An arginine stands out at the centre of this site: a long, positively charged side chain on a strand, with acidic neighbours close by and a greasier patch beside it. It belongs to the Tol-pal system-associated acyl-CoA thioesterase of *Moraxella atlantae*, our target. The binder is a nanobody, a single antibody domain that reaches its target mainly through three loops, CDR1 to CDR3. Structures and rankings alike were computed; nobody measured binding.

Target sequence: MFCQHYRVYLEDTDAGGIVYHANHLKFFERVRRDWLRESGLAGYFYADHSAAHATSEHLAHTQFVVQHAEVRYHAPLLLDSLLTVTVQSCIAKAASLSLMQAIFVEQMCLCDAQITLVCVQKHPQTGRLRPTRLPTDFLALLS
Starting nanobody: EVQLVESGGGVVQPGGSLRLSCVASRIILKNSVMAWYRQTPGNQRDWLATIFSFGSTDYADSVKGRFTVSRDNAKNTVYLQMNSLRPEDTALYYCRDQLKGYWGQGTLVTVSS

Folding the sequences together gives this model.
Amino acid sequence: MFCQHYRVYLEDTDAGGIVYHANHLKFFERVRRDWLRESGLAGYFYADHSAAHATSEHLAHTQFVVQHAEVRYHAPLLLDSLLTVTVQSCIAKAASLSLMQAIFVEQMCLCDAQITLVCVQKHPQTGRLRPTRLPTDFLALLS
Amino acid sequence: EVQLVESGGGVVQPGGSLRLSCVASRIILKNSVMAWYRQTPGNQRDWLATIFSFGSTDYADSVKGRFTVSRDNAKNTVYLQMNSLRPEDTALYYCRDQLKGYWGQGTLVTVSS
């Protein structure tokens, strides 16, 4: 389990002082990026990830995109709350990553989610994004 | 009013196994976040395991690899499978709803040689 803490500011809330439901996805995305940074995989933020583990230089431009997100909103997130946002579990397949993420205030779970990421690479000729295998250095950290 | 009823406690030898059940009434456990705790006399309740609404689980280091939390939505029941039990696992075991904070009455597990 990886986690990070975020304070809810006014910009995160709607007119009722409650976090707008789309912003939960932003908190989930921030913690995934912090997780990759602390796991030594910060290269996935930049198009400079090495193709040394790949059969072609197409994997040098590898990125993750969200394919599917299911979110359960158990209670509202309030202005000035200190959120603990987690990556609870991670299941890797050939080209995809299934994550379970949650948001806590103290010990109360106010939101949890199942999020599927697909590992994709931009085709150098067409610019189209195509699913590609998870990088081996990434898989090694998950084992 | 919500009631959580734990059962399946008892006396077991070290290395043995038990399966605890937590049955809920007047609340649907499907899509809930449920946890198991235990308590020894004079101490605070210690968190052991959580099952999240999409089915992922998390465990305290002291029980990881030995205990498994699961949910049967058809029976409105959460389970704790306890394997490789040790004398230090002797405690009163509780289930809890992690949003509303409801507790069951507890079920006693005694691990003795």

Numbering simply runs along each chain as shown. The arginine is the target's Arg72. In the starting model, the binder's Asn31 and Val33 came from CDR1, Phe52, Ser53, Phe54 and Ser56 from CDR2, and Leu99 from CDR3. Phe54 lay across Arg72 and its neighbours, while Phe52 covered the patch around Ala102 and Phe104. Each design below was compared with the current lead, the best so far.

## Design 1: F54L and D58L

Both changes were in CDR2. Phe54 contacted the target's Glu70, Val71, Arg72, Asp112, Ala113 and Gln114; Asp58 made only marginal contact with Met1 and Gln88. In terms of binding the target, the pair presumably made the binder far inferior to the current lead, which stayed as it was. The model gave no dependable placement, so new contacts could not be read. Losing the broad aromatic ring at 54 may have hurt, but D58L came with it and the two can't be separated.

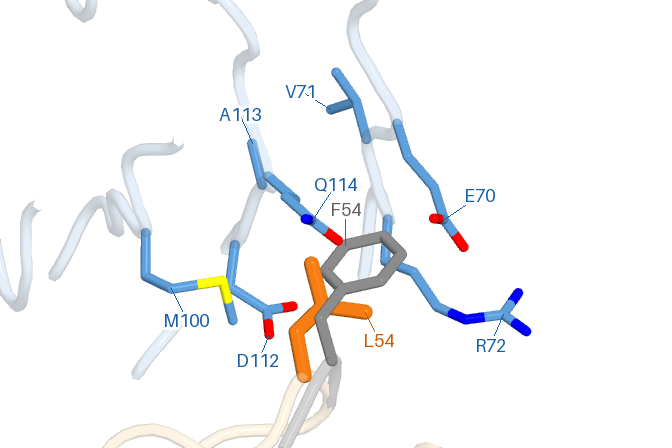
F54L in close-up, with the old side chain gray, the new one orange and target residues, including Glu70, Arg72 and Asp112, in blue. These views use one predicted model apiece and draw its polar contacts as dashes; only those that persist from model to model count as bonds in the text.

## Design 2: S53T and F54L

Here F54L returned with a different partner. Ser53 hydrogen-bonded to the target's Asp112, and its backbone bonded to Arg72 and Asp112; Phe54 had the broad contacts just described. Against the current lead, the S53T and F54L variant lost on predicted affinity, by a wide margin, and was dropped. Again there was no trustworthy pose. Threonine keeps serine's hydroxyl but adds bulk, which may not have fitted, though F54L clouds the reading.

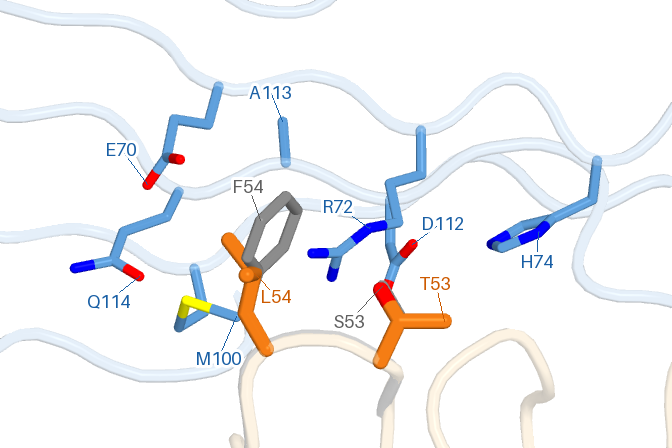
S53T and F54L laid onto the earlier design's pose, near target residues Arg72, His74 and Asp112.

## Design 3: F52W and F54E

Both CDR2 phenylalanines changed. Phe52 touched the target's Gln88, Ala102, Phe104, Cys109 and Asp112, while Phe54 covered the surface around Arg72. Predicted binding of the target after F52W and F54E deteriorated sharply, and the lead stood. The interface could not be modelled reliably. Glutamate put a negative charge near the target's Glu70 and Asp112, a plausible penalty even with Arg72 nearby; the larger tryptophan may also have contributed.

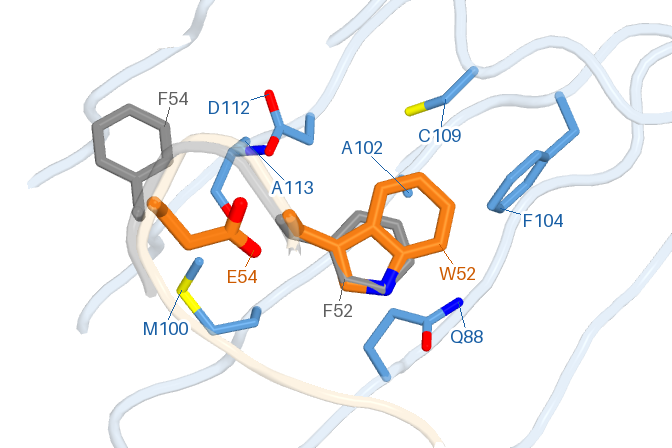
F52W and F54E laid onto the earlier design's pose, near target residues Gln88, Phe104 and Asp112.

## Design 4: S56G and K100R

One change fell in CDR2, the other in CDR3. Ser56 rested against the target's Met100; Lys100 had no steady partner. In terms of binding the target, this pair presumably made the binder superior to the current lead, so both changes were carried forward. Gly56 kept only a trace of contact with Met100, Arg100 found no steady partner, and Phe54 lost its contact with Asp112. The listed contacts don't explain the gain, and neither change can claim it.

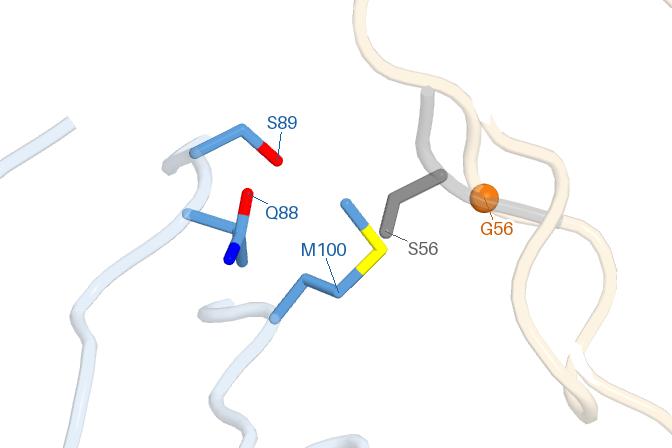
S56G in close-up, near target residues Gln88, Ser89 and Met100.

## Design 5: L99S

This single CDR3 change replaced a greasy side chain with a small polar one. Leu99 leaned on the target's His74. Against the current lead, the L99S variant won on predicted affinity and became the new lead. Ser99 still touched His74. Nearby, Ser53 gained a hydrogen bond to His74 but lost one to Arg72, and Gln98's side chain now bonded to the backbone of Gln107. A smaller, polar residue may simply have suited the edge of His74 better.

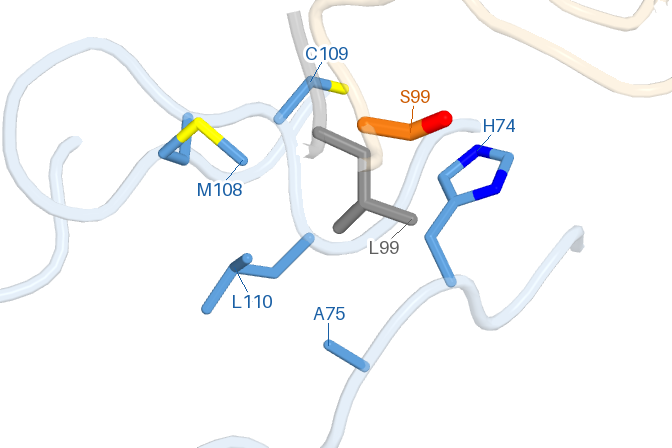
L99S in close-up, near target residues His74, Met108 and Cys109.

## Design 6: V33D and G101L

Val33, in CDR1, sat against the target's His74 and Cys109. Gly101, in CDR3, just grazed Met108. Predicted binding of the target after V33D and G101L deteriorated sharply, so the lead was unchanged. No reliable pose emerged. A charged aspartate is a poor substitute for valine in a largely nonpolar contact, a likely problem here, but G101L also added bulk and may share the blame.

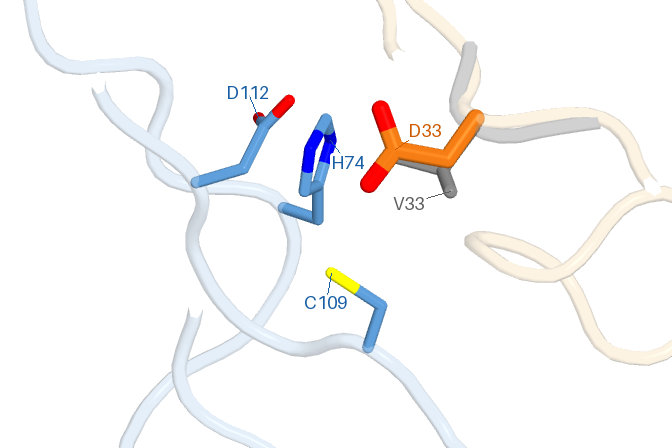
V33D laid onto the earlier design's pose, near target residues His74, Cys109 and Asp112.

## Design 7: T57S

Thr57, in CDR2, made only slight contact with the target's Met100. The change trimmed one methyl group and kept the hydroxyl. In terms of binding the target, T57S presumably left the binder on par with the current lead, and it was not carried forward. Ser57 had the same slight contact, while Ser99's side chain gained a hydrogen bond to the backbone of Cys109. So small a change at the margin would be expected to matter little.

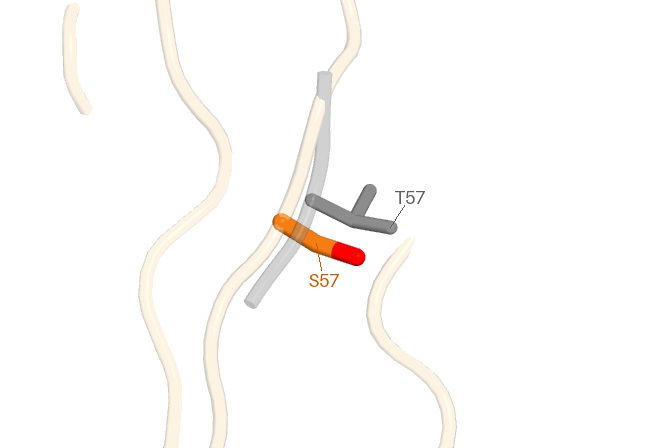
T57S in close-up, with no target residue near enough to be drawn.

## Design 8: S53K

In the lead, Ser53 rested on the target's Arg72 and hydrogen-bonded to His74 and Asp112, with a further backbone bond to Asp112. The change put a long, positively charged side chain there. Against the current lead, the S53K variant lost on predicted affinity by a wide margin, and the lead held. The new contacts could not be modelled with confidence. Lysine's length, and its charge beside Arg72, probably outweighed any attraction to Asp112.

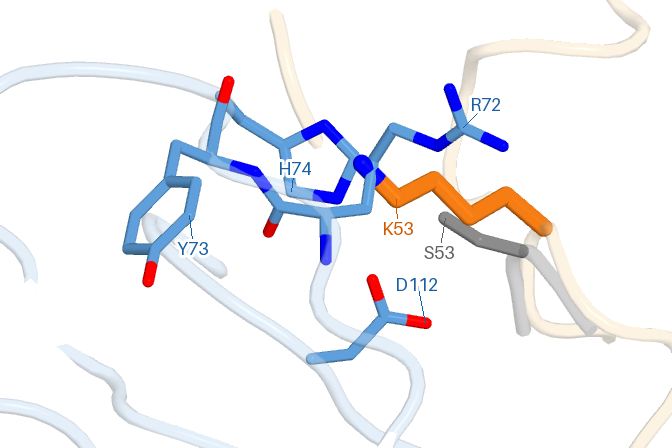
S53K laid onto the earlier design's pose, near target residues Arg72, His74 and Asp112.

## Design 9: F52L, S53L and D58L

Three CDR2 positions became leucine at once. Phe52 covered the target's Gln88, Met100, Ala102, Phe104 and Asp112; Ser53 held its polar contacts with His74 and Asp112; Asp58 brushed Met1 and Gln88. Predicted binding of the target after these changes deteriorated sharply, and none was kept. There was no dependable pose. Leucine at 53 cannot make serine's side-chain hydrogen bonds, one likely cost, but the three changes can't be told apart.

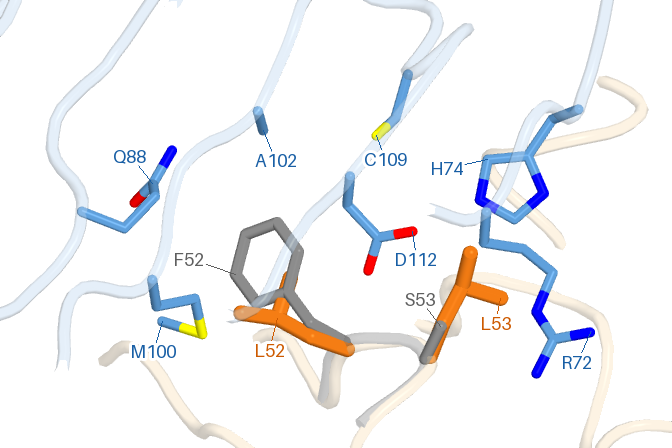
F52L and S53L laid onto the earlier design's pose, near target residues Arg72, Gln88, Phe104's neighbour Ala102 and Asp112.

## Design 10: S53L and F54M

S53L came back, now beside a change at 54. Ser53 had the polar contacts just listed, and Phe54 covered the target's Glu70, Val71, Arg72, Ala113 and Gln114. In terms of binding the target, the pair presumably made the binder far inferior to the current lead, which remained in place. Once more the pose was unreliable. Methionine is greasy but not aromatic, so it may not replace the phenylalanine ring; S53L leaves that unproven.

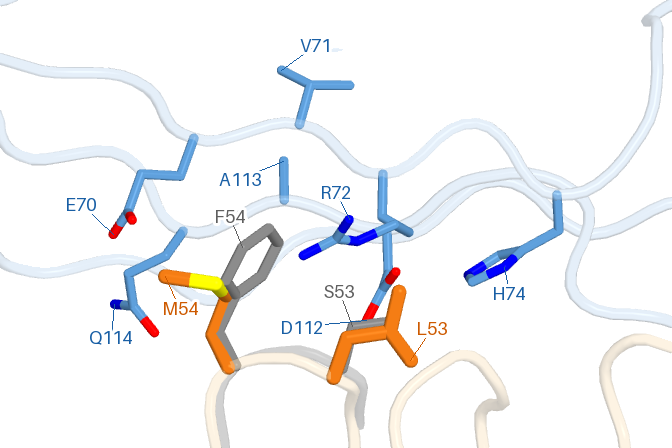
S53L and F54M laid onto the earlier design's pose, near target residues Glu70, Arg72 and Asp112.

## Design 11: F54D

This time position 54 changed alone. Phe54 had the same five target neighbours, from Glu70 to Gln114. Against the current lead, the F54D variant lost on predicted affinity by a wide margin and was set aside. No contacts could be assigned with confidence. Aspartate is small and negative where the ring had been broad and nonpolar, and the target's own acids, Glu70 and Asp112, were close. Those differences probably outweighed any pull from Arg72.

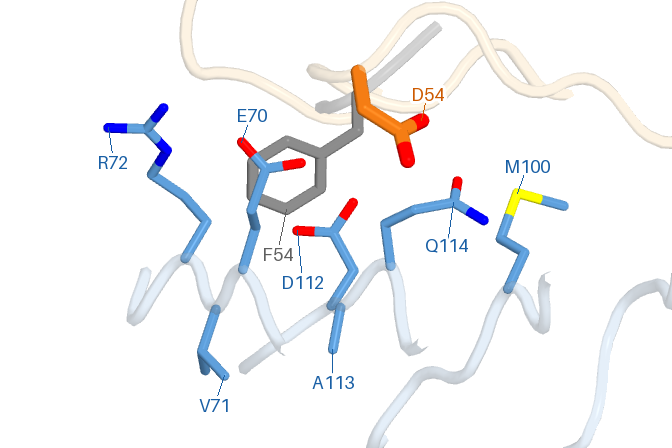
F54D laid onto the earlier design's pose, near target residues Glu70, Arg72 and Asp112.

## Design 12: V33W

Back in CDR1, Val33 still sat against the target's His74 and Cys109. The change stayed nonpolar but added a large double ring. Predicted binding of the target after V33W deteriorated sharply, leaving the lead untouched. The model settled on no dependable interface. With nothing else altered, the likeliest reason is size: tryptophan may be too big for this spot.

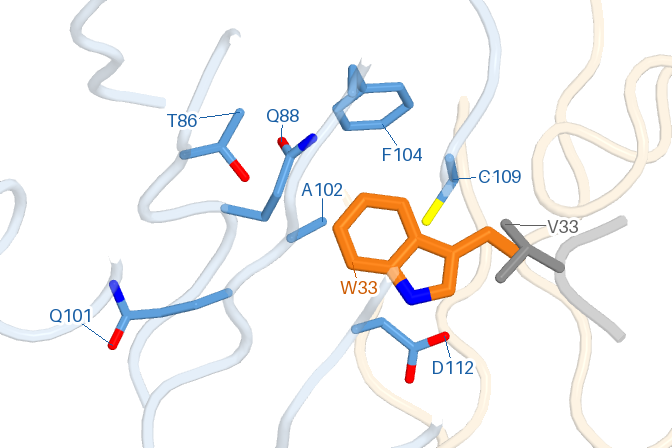
V33W in close-up, near target residues Gln88, Phe104, Cys109 and Asp112.

## Design 13: S53D

Ser53 changed alone again, this time to a negatively charged residue. The serine touched the target's Arg72 and hydrogen-bonded to His74 and Asp112. In terms of binding the target, S53D presumably made the binder far inferior to the current lead, and it was not kept. The pose was not trustworthy. An acid might have been expected to like Arg72, but it would also face Asp112, and that repulsion may have dominated.

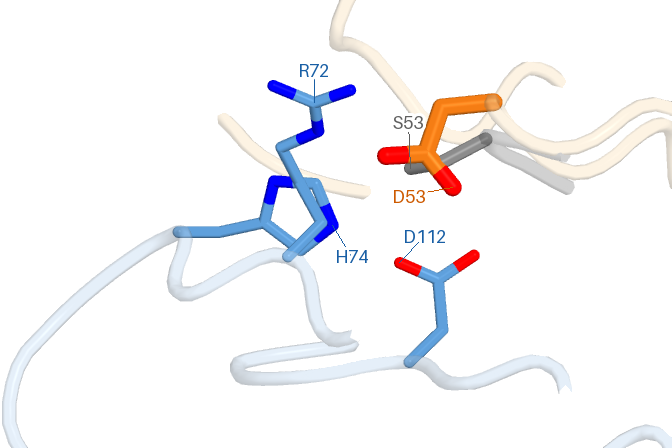
S53D laid onto the earlier design's pose, near target residues Arg72, His74 and Asp112.

## Design 14: N31D, F52Y and G56H

Asn31 touched and hydrogen-bonded to the target's Arg72. Phe52 covered its greasy patch, and Gly56 barely met Met100. Against the current lead, the N31D, F52Y and G56H variant tied on predicted affinity, so none was carried forward. Asp31 formed a salt bridge with Arg72, Tyr52 hydrogen-bonded to Gln88 but lost Ala102, and His56 bonded to Ser89 and touched Met100. Ser99's side chain also bonded to the backbone of Cys109. The richer contacts don't explain a mere tie.

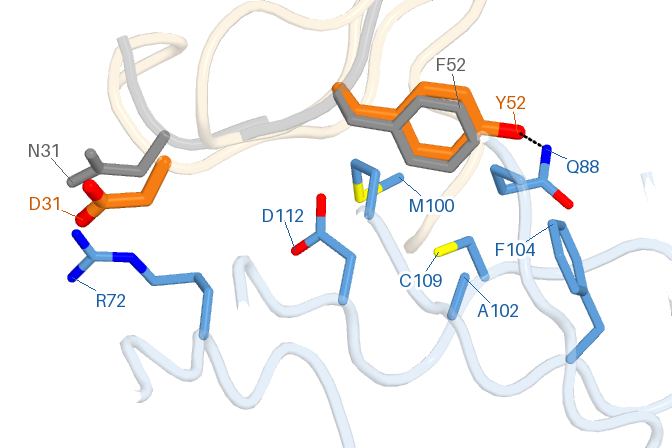
N31D and F52Y in close-up, near target residues Arg72, Gln88, Phe104 and Asp112.

## Design 15: V33F

Val33, against the target's His74 and Cys109, was now swapped for a single-ring aromatic. Predicted binding of the target after V33F deteriorated sharply, and the lead stayed. No reliable placement came out. Phenylalanine is smaller than tryptophan but still much larger than valine, so lack of room again looks the likeliest cause.

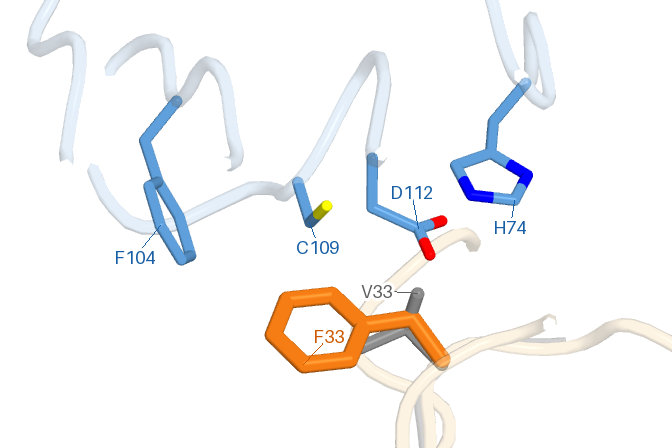
V33F in close-up, near target residues His74, Phe104, Cys109 and Asp112.

## Design 16: F52I and T57M

Phe52 touched the target's Gln88, Met100, Ala102, Phe104 and Asp112, while Thr57 only skirted Met100. In terms of binding the target, F52I and T57M presumably left the binder on par with the current lead, and neither was adopted. Ile52 kept Gln88, Met100 and Asp112 but lost the other two. Met57 grazed Gln88 and Ser89, Ser53 exchanged its bond to His74 for one to Arg72, and Phe54 regained Asp112. Isoleucine's greasy character may have preserved enough of the contact.

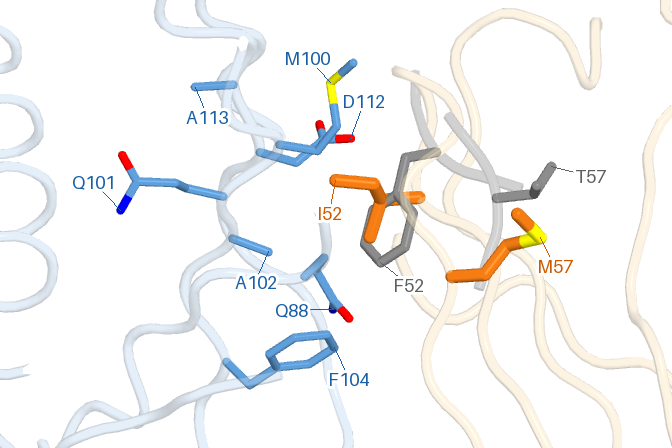
F52I and T57M in close-up, near target residues Gln88, Met100, Phe104 and Asp112.

## Design 17: F54N

Position 54 changed alone once more. Phe54 covered the target's Glu70, Val71, Arg72, Ala113 and Gln114. Against the current lead, the F54N variant lost on predicted affinity, plainly though not drastically, and was dropped. This pose could be read: Asn54 had only faint contact with Glu70, Asp112, Ala113 and Gln114, and Ser53 lost its bond to His74. A small polar side chain probably could not cover what the ring had covered.

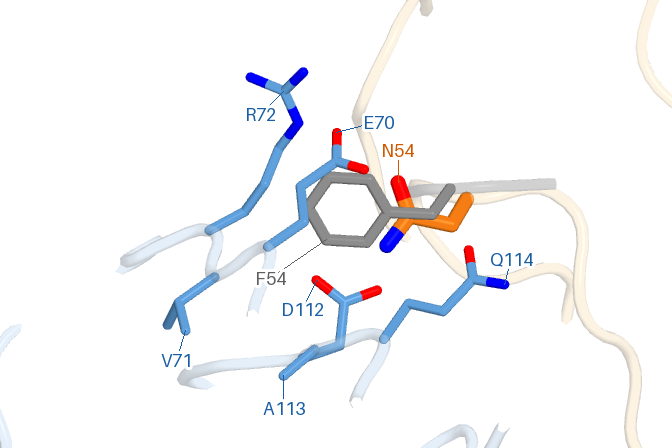
F54N in close-up, near target residues Glu70, Arg72, Asp112 and Gln114.

## Design 18: N31D, Q98D and S99V

Asn31 touched and hydrogen-bonded to the target's Arg72. In CDR3, Gln98's side chain bonded to the backbone of Gln107, its own backbone paired with that of Cys109, and Ser99 touched His74. Predicted binding of the target after N31D, Q98D and S99V improved, and all three were carried forward. Asp31 formed a salt bridge with Arg72, Asp98 kept the backbone pairing, and Val99 still met His74. Arg96 took over the bond to Gln107's backbone, Ser53 bonded to Arg72 instead of His74, and Val33 lost His74. Opposite charges at Arg72 may have helped, but the three changes can't be ranked.

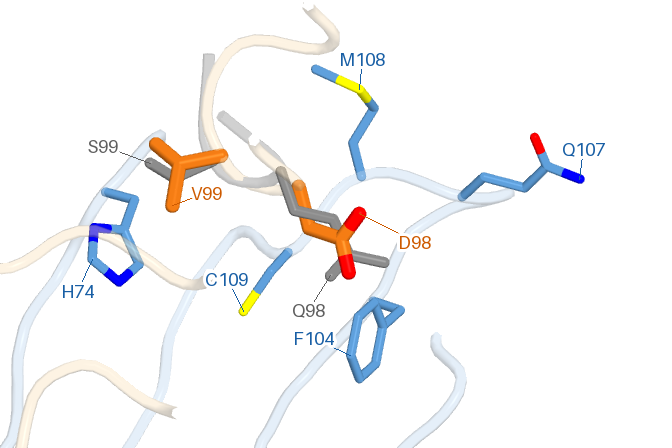
Q98D and S99V in close-up, near target residues His74, Gln107 and Cys109.

## What this target wants

That last design finished as the overall best, predicted far better than the start. It carries N31D, S56G, Q98D, L99V and K100R.

Final nanobody: EVQLVESGGGVVQPGGSLRLSCVASRIILKDSVMAWYRQTPGNQRDWLATIFSFGGTDYADSVKGRFTVSRDNAKNTVYLQMNSLRPEDTALYYCRDDVRGYWGQGTLVTVSS

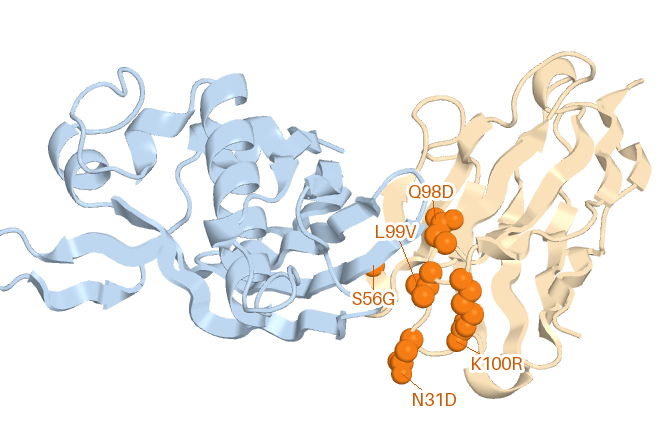
The whole final complex, with the target pale blue, the binder pale orange and the side chains that differ from the start shown as orange spheres.

The predictions favor a broad aromatic at 54, spread over the target's Arg72 and its neighbours. Aspartate and asparagine each lost there alone; leucine, methionine and glutamate failed only in company, so the case against them is softer. At 53 they favor a small serine with its polar contacts: lysine and aspartate failed alone, threonine and leucine in combinations. At 33 they favor compact, nonpolar valine. Phenylalanine and tryptophan failed alone, apparently for size, and aspartate failed alongside G101L.

Position 52 wants a nonpolar presence over Met100 and Gln88 but looks more forgiving, since tyrosine and isoleucine held level in combinations. At 31, aspartate offers Arg72 an opposite charge, though it appeared in one tie and one gain, never alone. At 99, a small side chain against His74 is favored: serine beat leucine alone, and valine came in with a winning group. Glycine at 56 and aspartate at 98 also arrived in winning groups, so their own worth is open. Above all, avoid bulk at 33 and 53, and avoid giving up the ring at 54.